Engineer: A glutamine sits among the hydrophobic side chains of one strand of our target, a BIG2 domain-containing protein from Paenibacillus. The binder is a nanobody.

The target sequence is: MRNHGKKKITVGVEDTRTLRIPLKPGLSVLKCISGNAEVLECTHDRTTVSITGLRPGVTTVCVIIGANGRPAMQLVYAVRVVEQDEE

The starting nanobody is: QVQLQESGGGLVQAGGSLRLSCAASGTFDSLYIMGWYRQAPGKEREFVATINPLGYTFYADSVKGRFTISRDNAKNTVYLQMNSLKPEDTAVYYCAVADGGSWFFRGEPDYWGQGTQVTVSS

The two are predicted to dock like this:
Amino acid sequence: MRNHGKKKITVGVEDTRTLRIPLKPGLSVLKCISGNAEVLECTHDRTTVSITGLRPGVTTVCVIIGANGRPAMQLVYAVRVVEQDEE
Amino acid sequence: QVQLQESGGGLVQAGGSLRLSCAASGTFDSLYIMGWYRQAPGKEREFVATINPLGYTFYADSVKGRFTISRDNAKNTVYLQMNSLKPEDTAVYYCAVADGGSWFFRGEPDYWGQGTQVTVSS
């Protein structure tokens, strides 16, 4: 369900999860913002956001969507980063 | 259901300042995006400012440098500090909230307040 824009996501430490962003015609992803760069980082292209877990924790990713560099919409994801492996 | 209650509107002379407040209650979530719109007589409602859960702000070009949006998540309240007011800022100002998938800048928020009148005289 994507009509809320608020979604809970889990990703492992050192793992990357790529999300295809639901876009209306003519819009693209302009920016993604990590709420805590120590816990996760994010990158994007025009239609996707990739979230990489860095340390266990919970934070937010905000995705800015628009056209021609002008913002029109935002999505908010709650992200939990968890340990994947134990030695 | 989210309920929004605005306050702080009124009459002010050009060059003056006003601060609007909007308290959210009900099923409000601190991850929601909050913002302000305005509607002048005979015109369509237009975007003024928005602030996301991470504190990032976006403004209409017509208010940049003069208006500041902020939020207090402990009180579920959004504020609009309006400085250097001009007669063209005269409008009913609406608080708005969206759950992140709604349009804020040129779109349809999920919840609206009742509006508060701001009148700027010359």
């Amino acid at each position: 369900m994507r009509n809320h824009g608020k979604k809970k996501i889990t990703v492992g430490v050192e793992d990357t999860r790529t999300l295809r962003i639901p876009l209306k015609p003519g819009l693209s992803v302009l920016k993604c913002i990590s709420g805590n760069a120590e816990v996760l980082e994010c990158t994007h292209d025009r239609t996707t956001v990739s979230i990489t877990g860095l340390r266990p924790g919970v934070t937010t990713v905000c995705v800015i969507i628009g056209a021609n560099g002008r913002p029109a919409m935002q999505l908010v994801y709650a992200v939990r980063v968890v340990e994947q492996d134990e030695e | 259901q989210v309920q929004l209650q605005e306050s702080g509107g009124g009459l002010v002379q050009a060059g003056g300042s006003l601060r609007l407040s909007c308290a959210a209650s009900g099923t409000f979530d601190s991850l929601y995006i909050m913002g302000w719109y305005r509607q002048a007589p005979g015109k369509e409602r237009e975007f003024v400012a928005t602030i996301n859960p991470l504190g990032y702000t976006f403004y209409a070009d017509s208010v940049k440098g003069r208006f500041t949006i902020s939020r207090d998540n402990a009180k579920n309240t959004v504020y609009l500090q309006m400085n250097s007011l001009k007669p063209e800022d005269t409008a009913v100002y609406y608080c708005a909230v969206a759950d992140g998938g709604s349009w804020f800048f040129r779109g349809e928020p999920d919840y609206w307040g009742q509006g508060t009148q701001v009148t700027v005289s010359s």

How do they meet?

Analyst: Every structure and binding outcome here is computed rather than measured. Numbering runs sequentially along each chain, with no antibody scheme.

That glutamine is target Q74. It hydrogen-bonds to binder N52 and lies against binder I33, F58 and F105, so every CDR loop reaches it. In CDR2, P53, L54 and Y56 cover a hydrophobic patch that includes target I33, C62 and V76. In CDR3, G100 pairs its backbone with that of target L75. Each trial swaps binder residues in the incumbent, the best design so far, and is judged against it.

Engineer: Does I33L+L54G leave affinity intact?

Analyst: No, predicted affinity drops. Binder I33 in CDR1 rests on target Q74, and binder L54 covers target I33, G35 and C62. The variant has no reliable placement. Glycine plausibly leaves that patch bare, though either swap could be responsible.

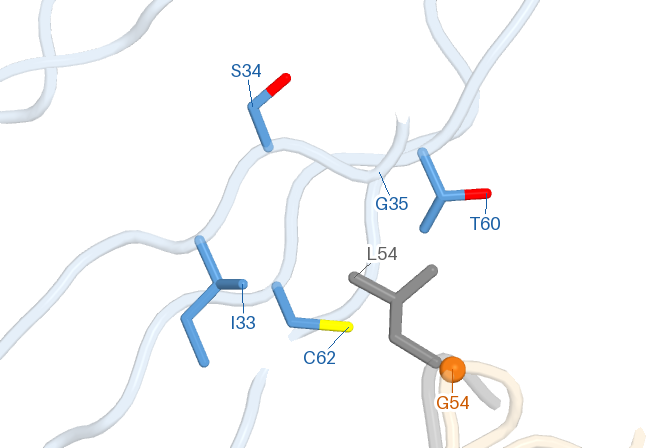
L54G is overlaid on the earlier pose near target I33, G35 and C62, with the old side chain gray, the new residue orange and the target's residues blue. Here and below, any dashes link polar atoms that lie close in one sampled model; some don't hold up in repeat predictions, and the text doesn't count them.

Engineer: Does L31Y+G100V+G101I improve binding, or is it a liability?

Analyst: It's a large predicted liability. In the incumbent, CDR1's L31 leans on target K6 and V76, while the CDR3 glycines run beside target L75. Branched side chains may obstruct that close backbone approach, but the variant yields no trustworthy complex to inspect.

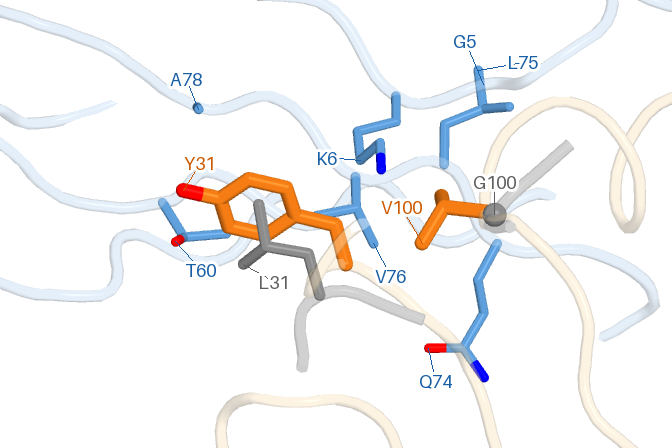
G100V and L31Y are overlaid on the earlier pose near target K6, L75 and V76.

Engineer: True or false: L54F+D99S+F105V changes binding very little.

Analyst: False; modelled binding deteriorates. The swaps enlarge the leucine over target C62, shorten the CDR3 aspartate that hydrogen-bonds to target H4, and remove a ring lying on target P71, A72 and Q74. The new arrangement is uncertain, and the effects can't be separated.

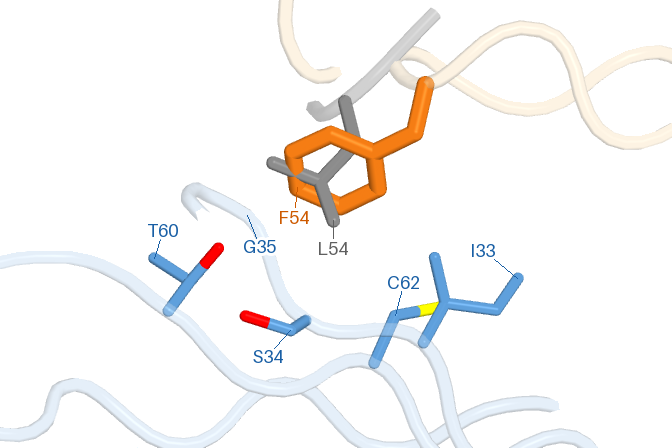
L54F is shown with target I33, G35 and C62.

Engineer: Is D29Y+Y56F worth pursuing for binding?

Analyst: No, it's predicted to bind worse. D29 in CDR1 forms a salt bridge with target K6, which tyrosine cannot replace, and binder Y56, resting on target I33, loses its hydroxyl. Either loss could matter, since no dependable pose emerges to distinguish them.

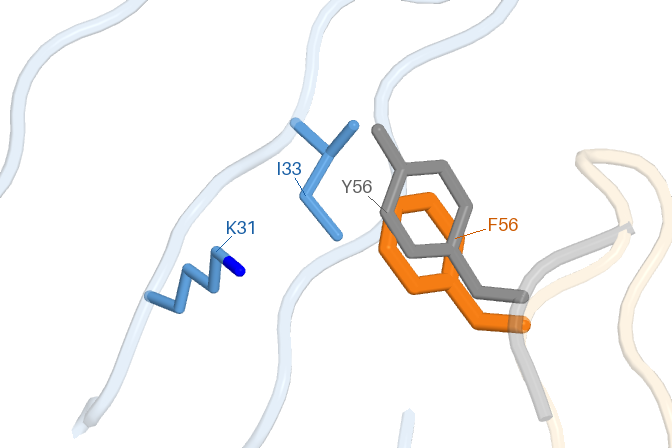
Y56F is shown with target K31 and I33.

Engineer: Does L31Y+Y56D+G101K preserve affinity?

Analyst: No, computed affinity drops sharply, and the binder's position becomes unclear. Aspartate replaces the ring on hydrophobic target I33, lysine adds bulk beside target Q74 and L75, and tyrosine enlarges the residue on target V76. Buried charge and crowding are both possible causes.

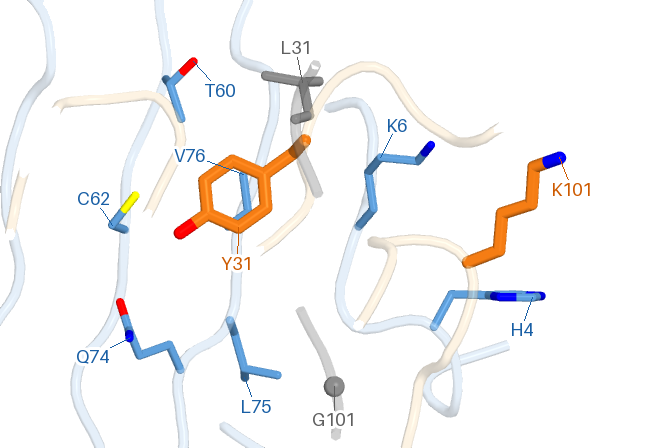
L31Y and G101K are overlaid on the earlier pose near target K6, Q74, L75 and V76.

Engineer: Does D99W alone help binding, or is it a liability?

Analyst: It's a predicted liability. Binder D99 lies against target H4 and hydrogen-bonds to it, whereas the tryptophan variant has no convincing fit. A small polar contact may suit this spot better than a big ring. The starting design remains the incumbent.

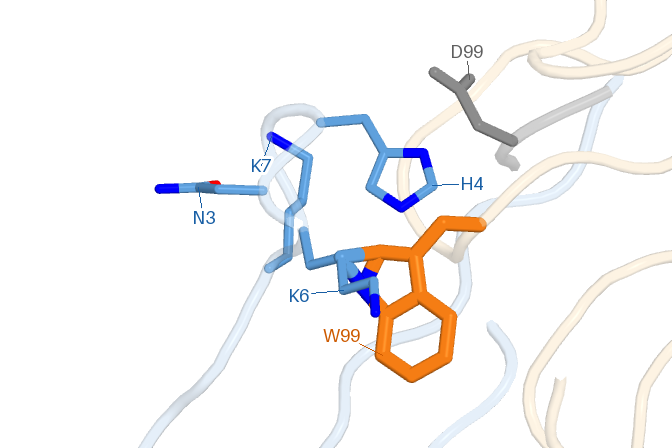
D99W is shown with target N3, H4, K6 and K7.

Engineer: True or false: P53V+L54I+F58I makes little difference to binding.

Analyst: False; predicted binding improves, and all these CDR2 swaps are carried forward. Their own contacts actually shrink. Binder residue 53 leaves target V76 and only grazes T60, binder I54 retains target I33 and C62, and binder I58 keeps target P71 but gives up I64 and Q74.

The nanobody also shifts. Its Y32 reaches target V76, its T50 hydrogen-bonds to target Q74, and its G101 pairs backbones with target V76, while its D99 stops resting on target H4. I infer that the reshaped CDR2 lets CDR3 sit better along the strand, though no single swap can take credit.

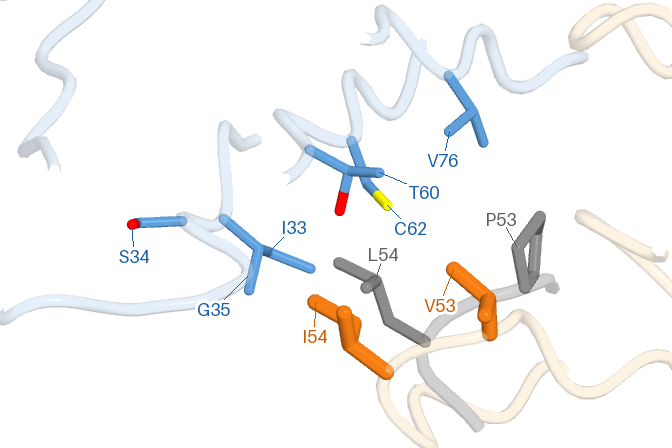
L54I and P53V are shown with target I33, T60, C62 and V76.

Engineer: Is I54S worth pursuing?

Analyst: No, it's expected to bind far worse. Isoleucine covers target I33 and C62, and with serine the complex is no longer well defined. This lone swap suggests that the patch needs hydrophobic bulk, consistent with the earlier glycine variant.

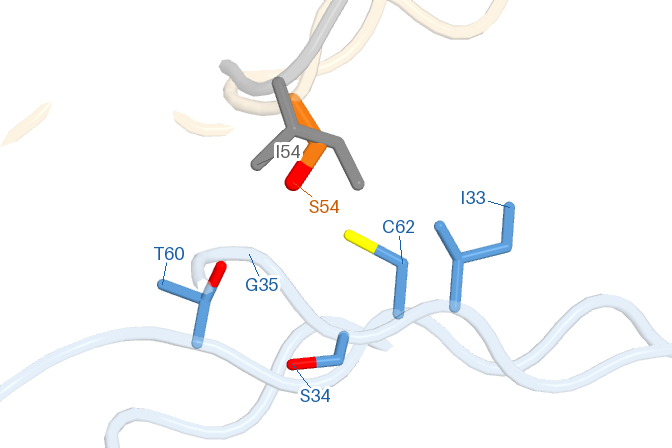
I54S is overlaid on the earlier pose near target I33, G35 and C62.

Engineer: Does S102V+F104M leave affinity intact?

Analyst: Yes, predicted affinity is about the same. In CDR3, S102 only brushes the target, while valine settles on target M73 and L75. Methionine keeps the phenylalanine's contact with target M73 and adds M1. Binder L31 and N52 also replace Y32 against target V76. Extra contact brings no clear benefit here, so the incumbent stays.

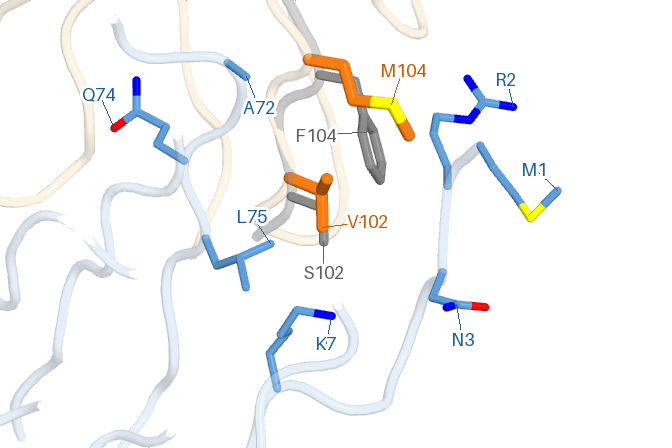
S102V and F104M are shown with target M1, K7, Q74 and L75.

Engineer: Is Y56W+G101Y an improvement or a liability?

Analyst: It's a severe liability in the predictions. Binder Y56 sits on target I33 and I64, and binder G101 makes the backbone bond to target V76. The variant can't be placed with confidence. A ring at 101 may disrupt that pairing, although the larger tryptophan could also interfere.

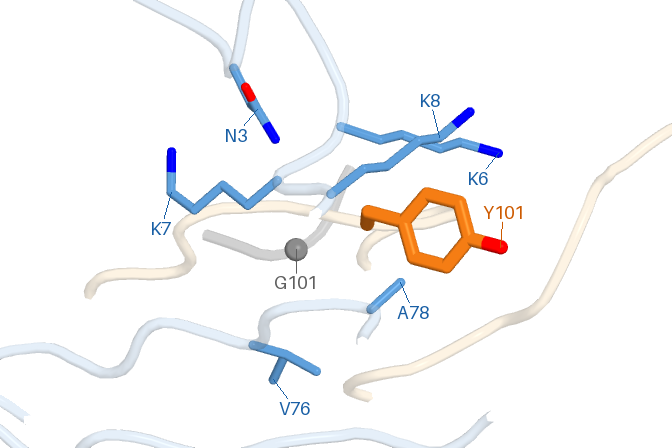
G101Y is overlaid on the earlier pose near target K7, V76 and A78.

Engineer: True or false: Y56F by itself changes binding very little.

Analyst: False; computed binding deteriorates. Phenylalanine lies on target I33 and I64 just as tyrosine does. The hydroxyl appears useful, but the contacts don't explain why.

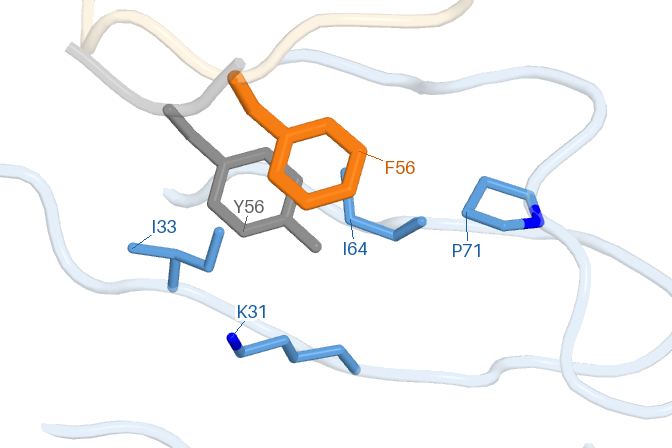
Y56F is shown with target K31, I33, I64 and P71.

Engineer: Is L31T+R106D worth pursuing for binding?

Analyst: Yes, it's predicted to bind better and becomes the incumbent. Binder L31 has no stable contact by this stage, whereas threonine nestles against target V76, Y77 and A78, and binder Y32 comes off that valine. A short side chain may fit the strand more closely. Neither arginine nor aspartate at CDR3 position 106 holds a steady contact in this comparison, but reversing the charge could still help against a lysine-rich target.

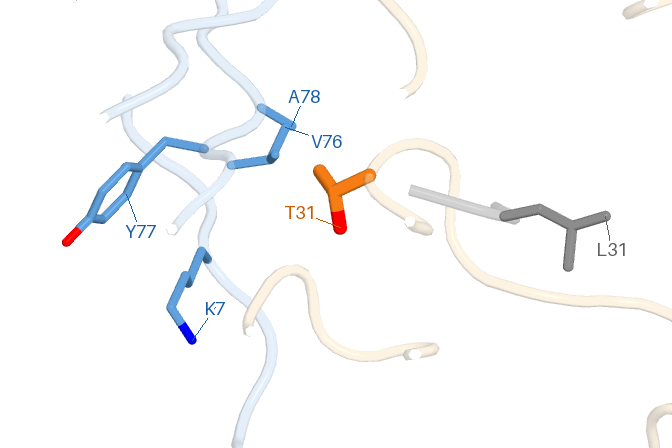
L31T is shown with target V76, Y77 and A78, with the old binder overlaid on the new pose.

Engineer: Does T31M+Y111W keep affinity intact?

Analyst: No, modelled affinity drops. Methionine loses the threonine's hold on target V76, Y77 and A78, and tryptophan loses the hydrogen bond from CDR3's Y111 to target R2. Neither finds a lasting partner. Binder Y32 returns to target V76 and binder I54 gains contact with target C62, apparently without compensating.

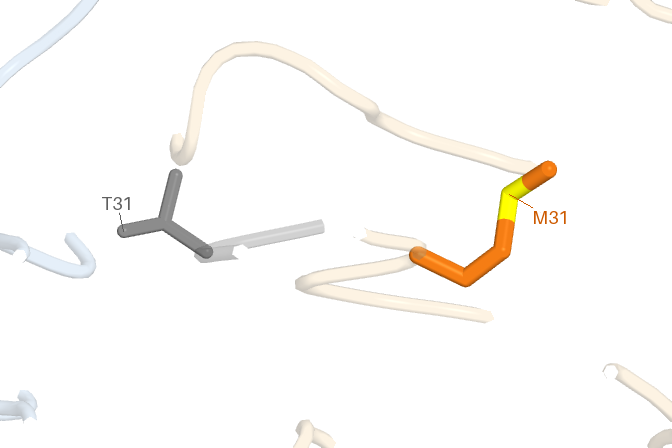
T31M is shown with the old binder overlaid on the new pose and no target residue near enough to draw.

Engineer: Does I33Y+N52T improve binding, or is it a liability?

Analyst: It's a major predicted liability. Binder I33 lies against target Q74, binder N52 hydrogen-bonds to it, and both touch target V76. No credible pose remains after the swaps. Tyrosine may crowd the glutamine, and threonine may be too short to keep the bond.

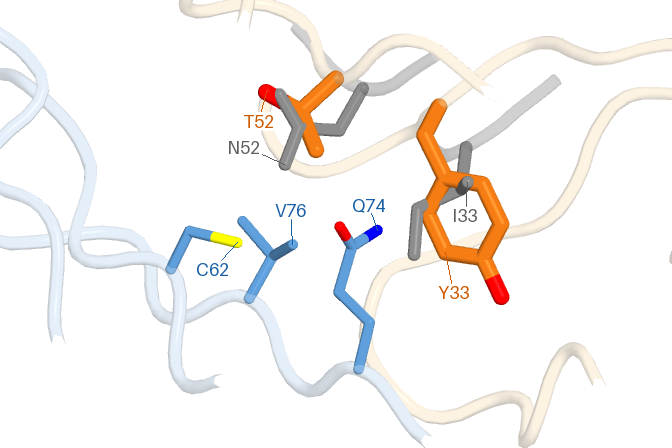
I33Y and N52T are shown with target C62, Q74 and V76.

Engineer: True or false: I33T+G100Q hardly alters binding.

Analyst: False; predicted binding deteriorates greatly. Threonine only skims target Q74 and V76, where isoleucine sits snugly. Binder G100 has a backbone hydrogen bond to target K7, while glutamine makes only glancing contacts. Binder T31 also loses target A78, and binder S102 its bond to target K7, suggesting that both loops loosen.

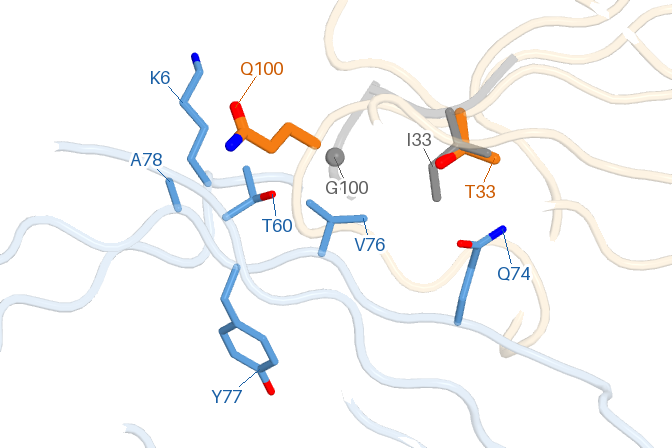
G100Q and I33T are shown with target K6, Q74, V76 and A78.

Engineer: Is T31D+G101I worth pursuing?

Analyst: No, it's computed to bind far worse. Aspartate merely grazes target V76 and A78, where threonine fits closely. Isoleucine rests on target L75 but lacks the glycine's backbone bond to target V76. The pose shifts, and binder G100 takes over that bond, but binder W103 loses its backbone pairing with target Q74. Both a charge beside hydrophobic residues and a misaligned CDR3 could contribute.

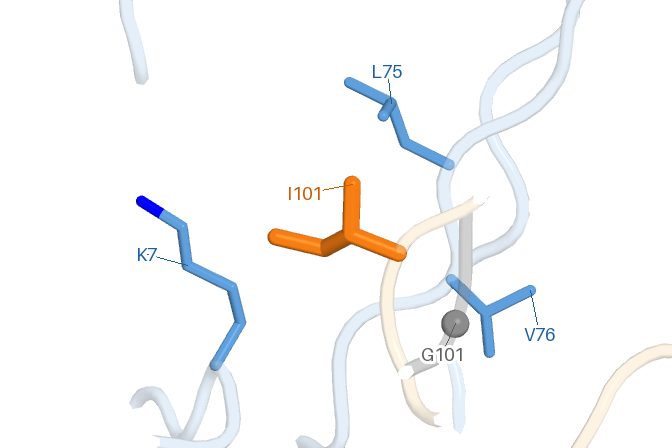
G101I is shown with target K7, L75 and V76.

Engineer: Does T57A+S102T+F104P leave affinity intact?

Analyst: No, expected affinity drops. CDR2 position 57 has no regular partner before or after. Binder residue 102 loses its hydrogen bond to target K7, and proline scarcely reaches target M73, where phenylalanine rests. The binder moves, and its G101 and W103 lose their backbone bonds to target V76 and Q74. Proline's constrained backbone is a plausible cause, but it isn't tested alone.

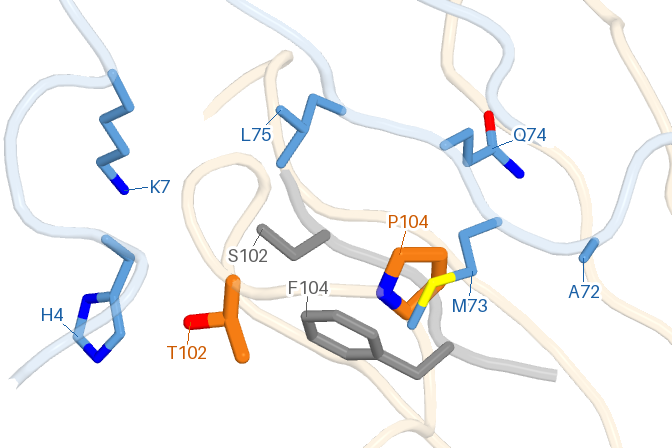
S102T and F104P are shown with target K7, M73, Q74 and L75.

Engineer: Does F104S improve binding, or is it a liability?

Analyst: It improves predicted binding and is kept. Serine still touches target M73, and neighbouring binder W103 now lies against target M73 and Q74. Binder I54 trades target G35 for C62, and binder S102 loses its bond to target K7. Removing the ring may give the tryptophan room without constraining the backbone as proline would.

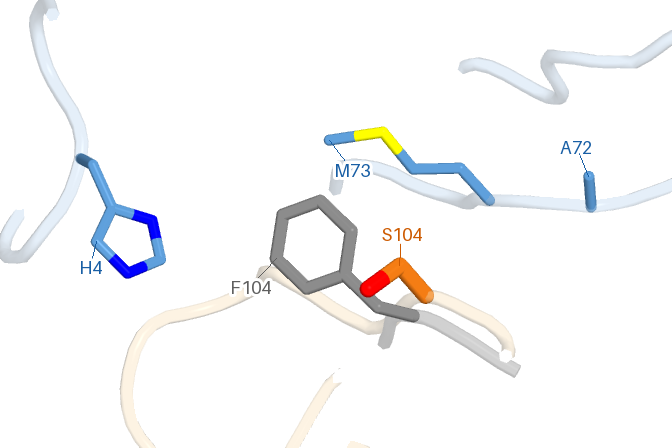
F104S is shown with target H4, A72 and M73.

Engineer: Which design is best overall?

Analyst: The one carrying L31T+P53V+L54I+F58I+F104S+R106D. It's predicted to bind far better than the start, with a confidently modelled interface.

Its sequence is: QVQLQESGGGLVQAGGSLRLSCAASGTFDSTYIMGWYRQAPGKEREFVATINVIGYTIYADSVKGRFTISRDNAKNTVYLQMNSLKPEDTAVYYCAVADGGSWSFDGEPDYWGQGTQVTVSS

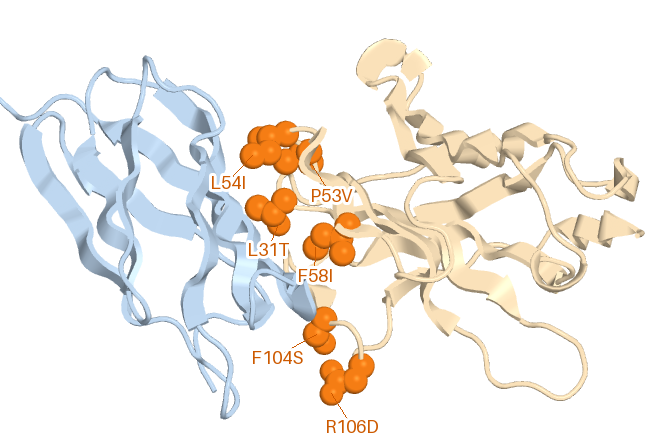
The whole final complex is shown with the target pale blue, the binder pale orange and the side chains that differ from the start as orange spheres.

Engineer: So what does this target want from a binder?

Analyst: The predictions favor a CDR3 that pairs with the target's strand, backbone to backbone: binder G101 with target V76, binder W103 with target Q74, and binder F105 with target A72. They favor glycine at binder positions 100 and 101, and serine over phenylalanine at 104.

Around target Q74, they favor the binder's aliphatic I33 and hydrogen-bonding N52. The patch of target I33, C62 and I64 suits a medium aliphatic side chain at binder position 54 and tyrosine at 56, with binder I58 on target P71 nearby. A compact, uncharged binder T31 fits target V76 through A78. Binder D106 and framework D61 form salt bridges with target K24 and R70 respectively in the final model, though neither bridge is tested alone.

Single swaps argue against serine at binder position 54, dropping the hydroxyl at 56, and tryptophan at 99. Combined swaps, where blame is less certain, argue against replacing either CDR3 glycine at 100 or 101, disturbing binder I33 and N52, adding bulk or charge at 31, and putting proline in the paired stretch.